A binder at this site has to cover a patch of mixed chemistry: small alanines and glycines beside bulky leucines and aromatic rings, with polar side chains and backbone groups among them. The problem is to bury the nonpolar surface without leaving polar groups short of partners. The target is a bacterial protein of the nuclear transport factor 2 family, or possibly one domain of it.

Target sequence: MNKTLIRKFVDDVLVGKNRAALESYYNGDQYIQHNPLFSDGVSSLKQALTAAGQGASFGYDQVHMVLGEGNFVLVVSELKSPKGTSAAVYDLFRVENGKIAEHWDVVQEIPAKTEWKNTNGKF

Starting minibinder, 69 residues: MKLIVRVYDKKTDEFVDEVIMDEDDPDHKEIDFNDPKELANYAKGAYPYILSIYGLSPSNYRYEAELIN

Here is the predicted structure of the unmutated complex.
Amino acid sequence: MNKTLIRKFVDDVLVGKNRAALESYYNGDQYIQHNPLFSDGVSSLKQALTAAGQGASFGYDQVHMVLGEGNFVLVVSELKSPKGTSAAVYDLFRVENGKIAEHWDVVQEIPAKTEWKNTNGKF
Amino acid sequence: MKLIVRVYDKKTDEFVDEVIMDEDDPDHKEIDFNDPKELANYAKGAYPYILSIYGLSPSNYRYEAELIN
């Protein structure tokens, strides 16, 4: 249930860019954000995604993995730009009463394949 | 009107990416392009979005905001 909710959120709002649906996944200001670039509450994220709209050149491209444990869901996704640059993002969510209550993330750019020491990549 | 937010590397001035908020775009209906404080707030919101999706530290980057007709 929690994994299905979070997978739907990522697919709908982030990958699919349905920004209008954002607030339906949250209980307003009862959202704790651990990315230091954003404030707590859905308003900070809404402001950023509204600004980005449909025109962001670098964004969520594909979900690779969804893992769940209790109220926590980890989503591993690939971000891509039209220019071929990509990144791995790990989004950790805590779900409470069917809403996103808390979020952590780590994002790391994926170096050009010519620089890789292995053939496995980040996924 | 359009509000353009561009992110640059502080040291090299290399362009990273931009966000364009267009008054005529339905995605930007809620933005009051006649309110300078609101525009500044959206520019501040666009900057961390770009930094976050690129995994960048704000200490190494800067943004510029430009309002055009």

All structures here are computed, and every effect on binding is judged from those models, with nothing measured.

At the start, the binder's first helix lies against target Leu37, Phe38, Phe58 and the helix running from Gln47 to Ala52. The binder's second strand meets target Ala51, and a loop reaches target Thr50 through Gln54. Each mutant is compared with the parent sequence, meaning the best design so far.

Proline in place of Glu30 is disfavored by the calculation. In the parent, this loop glutamate rests against target Thr50 and hydrogen-bonds to it, whereas the mutant cannot be placed on the target with confidence. Proline removes a negative charge and restricts the backbone, and either could matter.

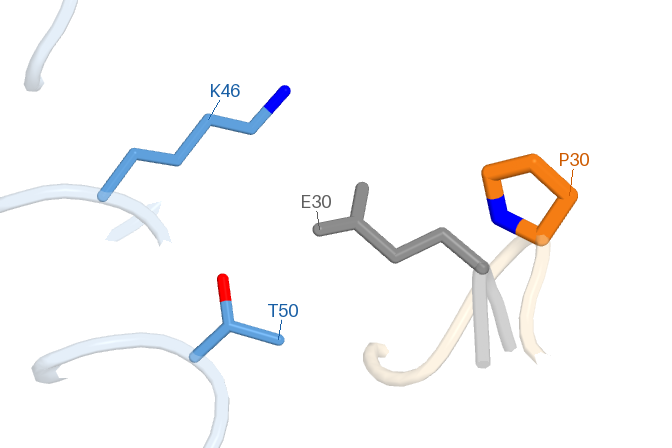
Proline in place of binder Glu30, laid onto the parent's pose near target Lys46 and Thr50, with the old side chain gray, the new one orange and target residues blue. These views use one predicted model apiece and draw its polar contacts as dashes; some don't hold up in repeat predictions, and the text doesn't count them.

With leucine in place of Tyr49, predicted affinity is essentially unchanged. The tyrosine, on the first helix, lies against target Ala48 and Ala52; leucine keeps Ala52 and trades Ala48 for Phe58. Elsewhere, binder Asp17, Val19 and Ile53 pick up target Pro82, Phe58 and Ser81, respectively. A smaller hydrophobic group seems an adequate substitute, but the parent keeps its tyrosine.

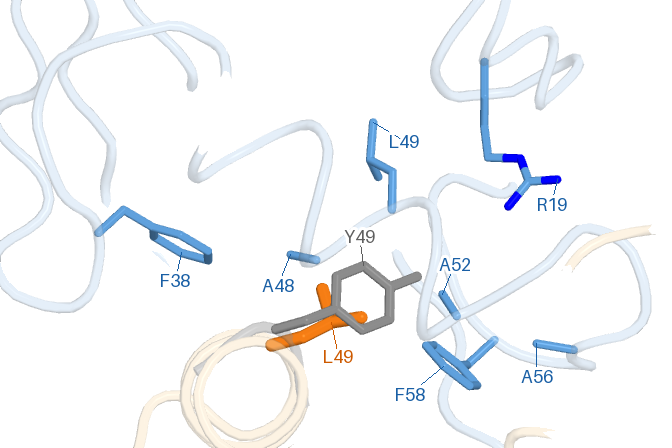
Leucine in place of binder Tyr49, with target Ala48, Ala52 and Phe58.

Lysine in place of Pro58 is predicted to impair binding. The proline sits in a loop and touches target Leu37, while the mutant has no dependable binding orientation. A rigid nonpolar ring plausibly suits a leucine neighbor better than a flexible, charged chain does.

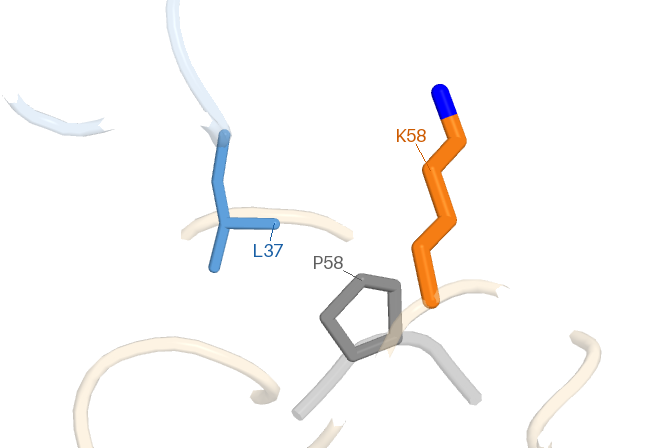
Lysine in place of binder Pro58, beside target Leu37.

Methionine in place of Ile53 is predicted to stabilize the complex greatly. From the first helix, isoleucine reaches only target Phe58, but methionine extends to Tyr60 and Leu79 as well. Binder Asp27 also gains a hydrogen bond to the side chain of target Gln54. The likely advantage is a long, unbranched side chain that can bend into a hydrophobic recess. This mutant becomes the parent sequence.

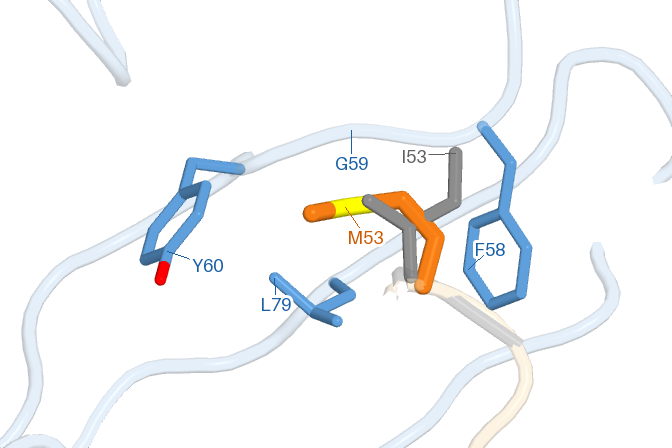
Methionine in place of binder Ile53, with target Phe58, Tyr60 and Leu79.

For tyrosine in place of His28, predicted affinity is much lower. The loop histidine hydrogen-bonds to the backbone of target Thr50 and Ala51. Tyrosine keeps the Ala51 bond and leans on Ala51 and Gly53, but gives up Thr50. The new Asp27 bond also goes, as does a salt bridge that this parent has between binder Glu30 and target Lys46. The larger ring appears to unsettle the surrounding loop.

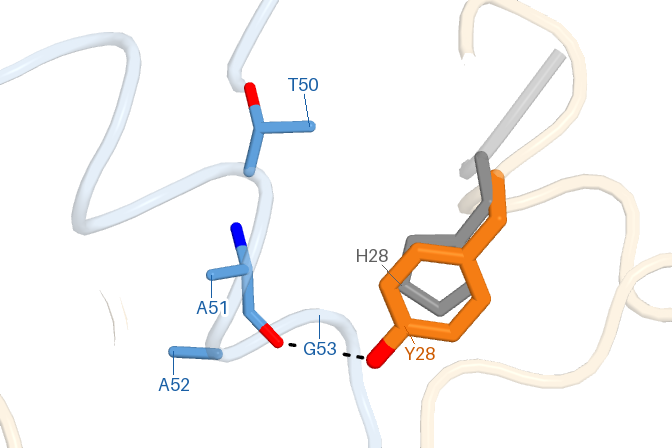
Tyrosine in place of binder His28, with target Thr50, Ala51, Ala52 and Gly53.

The calculation strongly disfavors glutamate in place of Asp27. Both acids lie against target Gly53 and Gln54 and bond to the Gln54 backbone, but only aspartate also bonds to that residue's side chain. Next door, binder His28 loses its bond to the backbone of target Ala51. With the charge unchanged, the extra methylene probably spoils the loop's hydrogen-bond geometry.

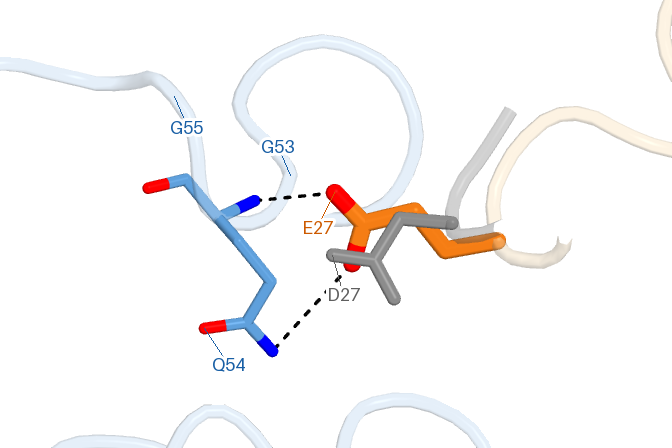
Glutamate in place of binder Asp27, with target Gly53, Gln54 and Gly55.

Isoleucine in place of Asp17 is predicted to destabilize the complex severely. The aspartate, on the second strand, only grazes target Phe58, yet the mutant yields no reliable docked arrangement. So faint a contact does not explain so large a loss.

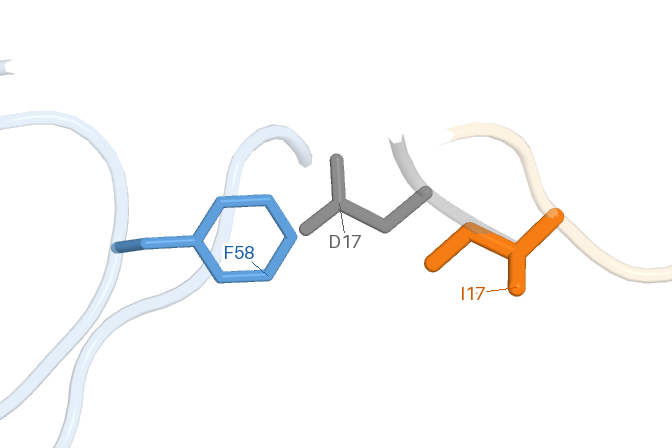
Isoleucine in place of binder Asp17, near target Phe58.

Putting valine in place of Tyr54 makes predicted affinity far lower. The tyrosine, on the first helix, rests on target Phe58, while valine merely brushes target Val107 and Glu109. Binder Leu51 comes away from target Leu37, and both the Asp27 side-chain bond to Gln54 and the Glu30 salt bridge disappear. Valine is probably too short to replace the ring, and its branching is less suited to a helix.

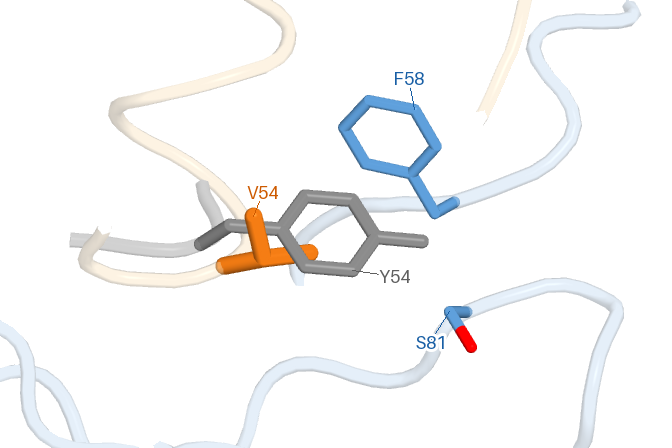
Valine in place of binder Tyr54, with target Phe58 and Ser81.

Tyrosine in place of Met53 is disfavored by the calculation. It retains target Phe58 and Leu79, loses Tyr60, and spreads onto Lys80, Ser81 and Ala87, with hydrogen bonds along Thr85 to Ala87. Binder Asp17 and Tyr54 gain contacts too. However, binder Asp27 and His28 lose their bonds to the backbone of target Gln54 and Ala51, and Leu51 leaves Leu37. The stiff ring may win its new contacts by shifting the binder off established ones, so methionine stays.

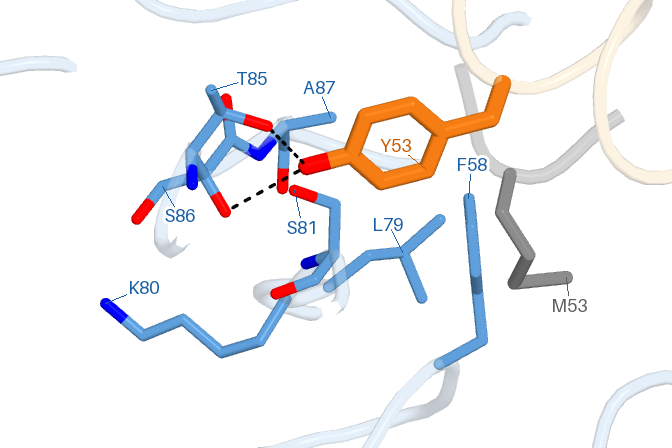
Tyrosine in place of binder Met53, with target Phe58, Leu79 to Ser81 and Thr85 to Ala87.

Isoleucine in place of Val19 is predicted to improve binding. In the parent, this valine on the second strand hardly reaches target Ala51 and Ala52. Isoleucine sits firmly against both and against Phe58. Its added carbon seems to fill a small gap while preserving the branched shape that strands favor. The mutation joins Met53 in the parent sequence.

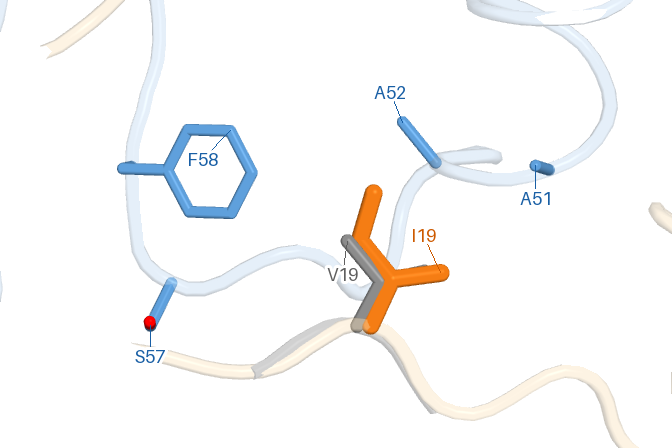
Isoleucine in place of binder Val19, with target Ala51, Ala52 and Phe58.

With tryptophan in place of Tyr49, the complex is predicted to be much less stable. In the current parent, the tyrosine nestles among target Phe38, Ala48, Leu49, Ala52 and Phe58, and tryptophan loses the phenylalanines. Binder Pro48 gains Phe38, but Asp17 and Ile19 part from Phe58, and Ile19 from Ala51 too. Since leucine is tolerated in the starting design, excess bulk is the likely trouble.

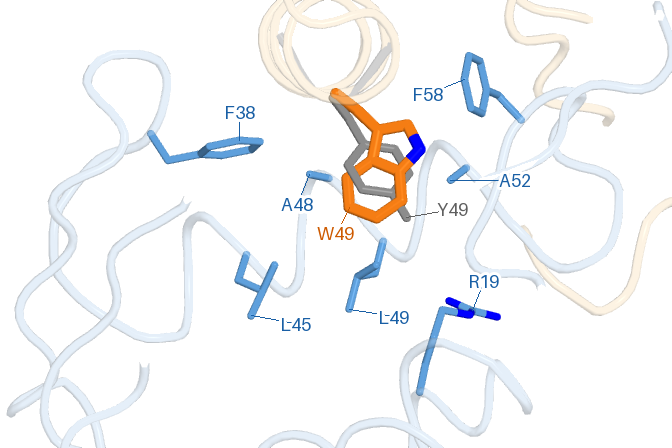
Tryptophan in place of binder Tyr49, with target Phe38, Ala48, Leu49, Ala52 and Phe58.

Predicted affinity is lower with tyrosine in place of Asp27. The ring stays on target Gly53 and Gln54, adds Arg19 and bonds to the Gln54 side chain, but the bond to the Gln54 backbone is lost. Taken with the glutamate mutant, this suggests that aspartate's short reach fits this loop better than a longer side chain.

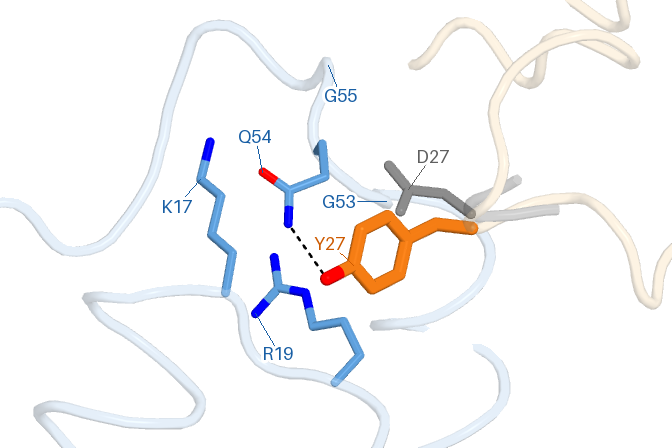
Tyrosine in place of binder Asp27, with target Arg19, Gly53 and Gln54.

Aspartate in place of Glu30 leaves predicted binding about where it was. Glutamate forms a salt bridge with target Lys46 and both touches and bonds to Thr50, whereas the shorter acid makes no persistent contact. Those direct interactions therefore look dispensable, at least while the negative charge remains. The parent retains glutamate.

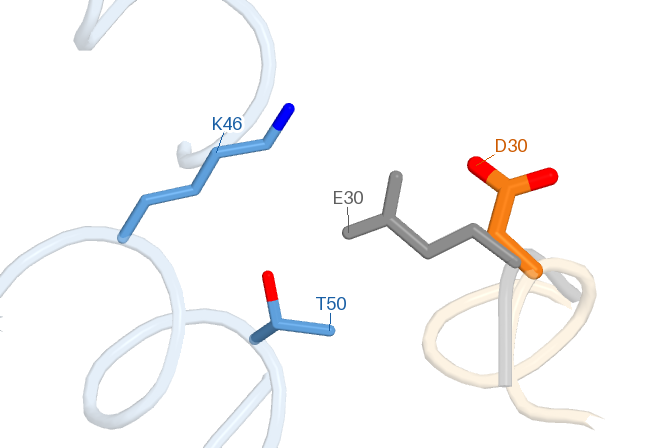
Aspartate in place of binder Glu30, near target Lys46 and Thr50.

Threonine in place of Ile31 is predicted to impair binding sharply. The loop isoleucine rests on target Thr50, and threonine has no lasting contact. Binder Asp17 loses a hydrogen bond to target Ser57, Ile19 leaves Ala51, and Glu30 no longer lies against Thr50. New contacts from binder Asp25, Tyr42 and Pro48 do not compensate. The hydrophobic side chain may help hold the loop in position.

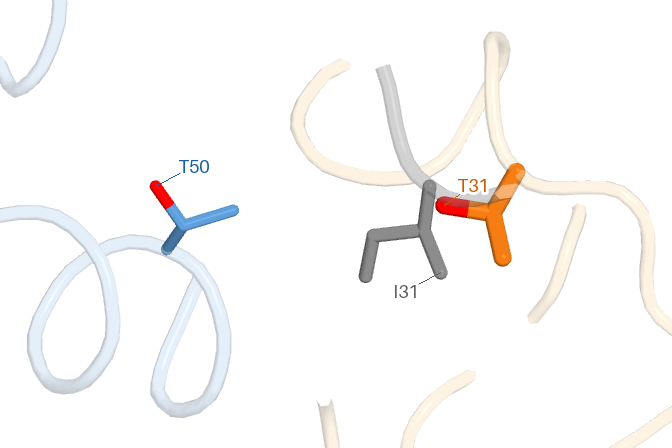
Threonine in place of binder Ile31, near target Thr50.

Lysine in place of Glu30 is heavily disfavored by the calculation. Where glutamate pairs with target Lys46 and bonds to Thr50, the mutant gives no trustworthy model of the complex. Repulsion between the lysines is a reasonable inference, and it fits the series: aspartate is tolerated, uncharged proline is disfavored, and a reversed charge is strongly disfavored.

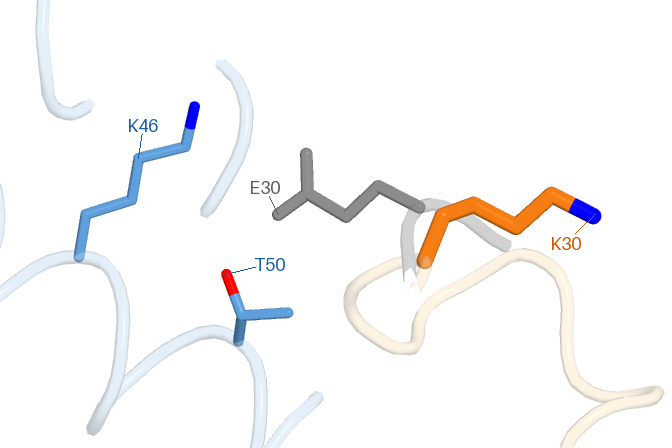
Lysine in place of binder Glu30, laid onto the parent's pose near target Lys46 and Thr50.

Lysine in place of Asp17 gives a much lower predicted affinity. In this parent, the aspartate bonds to target Ser57 and lies against Phe58; lysine settles on neither. Binder Tyr49 gains a bond to the Ser57 backbone but loses Phe38, and Ile19 lifts off Ala51 and Phe58. As isoleucine also fares poorly, a small acidic group may be needed to seat this strand.

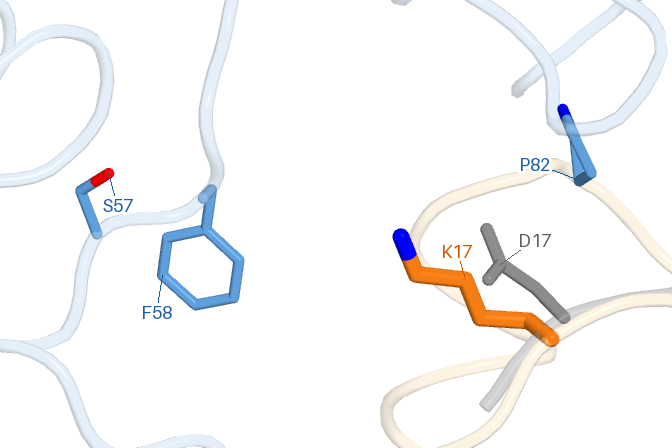
Lysine in place of binder Asp17, with target Ser57, Phe58 and Pro82.

Serine in place of Asn41 is favored by the calculation. The asparagine, on the first helix, scarcely meets target Gln47, while serine hydrogen-bonds to it through both backbone and side chain. The smaller residue presumably lets the glutamine approach more closely. Ser41 is carried into the parent sequence.

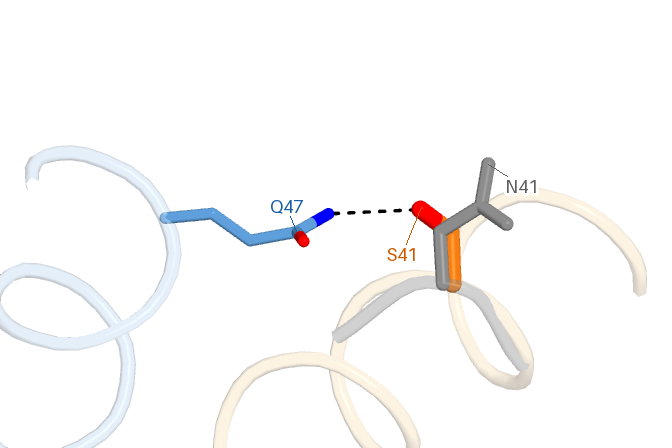
Serine in place of binder Asn41, beside target Gln47.

Tyrosine in place of His28, now alongside Ile19 and Ser41, is again predicted to destabilize the complex greatly. Its backbone partners are target Ala51 and Ala52, where histidine's are Thr50 and Ala51, and it adds contact with Gly53. Binder Asp27 loses its bond to the Gln54 side chain, and Ser41 its backbone bond to Gln47. Target Phe38 exchanges binder Tyr49 for Pro48 and Ser52. The Thr50 and Gln54 bonds are lost in both backgrounds, which points to a poor fit of tyrosine in this loop.

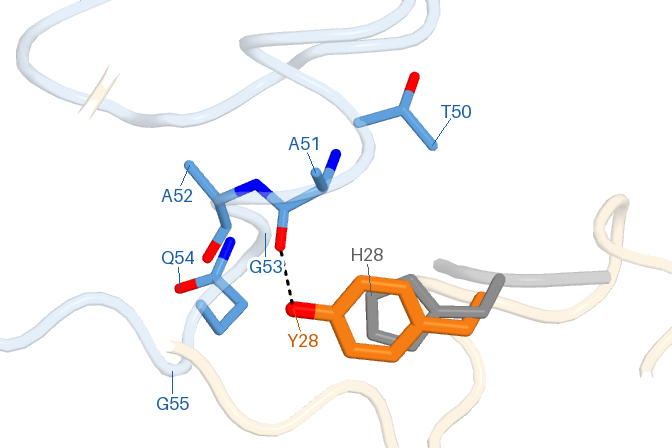
Tyrosine in place of binder His28, with target Thr50 through Gly55.

The best design overall carries isoleucine in place of Val19, serine in place of Asn41 and methionine in place of Ile53. Its predicted binding is far better than that of the starting design, and its interface is modelled with confidence.

Final sequence: MKLIVRVYDKKTDEFVDEIIMDEDDPDHKEIDFNDPKELASYAKGAYPYILSMYGLSPSNYRYEAELIN

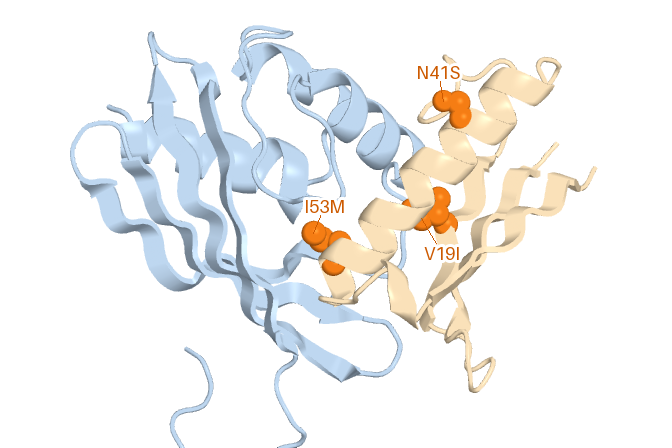
The whole final complex, with the target pale blue, the binder pale orange and the side chains that differ from the start as orange spheres.

The predictions favor a closely fitted hydrophobic center around target Phe58. Binder position 53 does best with a long, flexible methionine reaching target Tyr60 and Leu79, position 19 with isoleucine over Ala51 and Ala52, and position 54 with its aromatic ring. Position 49 accepts tyrosine or leucine. Toward the edges, Pro58 against target Leu37 and Ile31 against target Thr50 are worth keeping.

Around that center, the models prefer compact polar side chains: binder Asp17 at target Ser57, Asp27 at Gln54, His28 at the backbone of Thr50 and Ala51, and Ser41 at Gln47. Position 30 suits either acid near target Lys46. The calculation disfavors lysine at binder positions 17, 30 and 58, isoleucine at 17, proline at 30, smaller residues at 31 and 54, and longer ones at 27. It also disfavors bulky rings such as tyrosine at 28 or 53 and tryptophan at 49, which cost established contacts elsewhere even when they add new ones.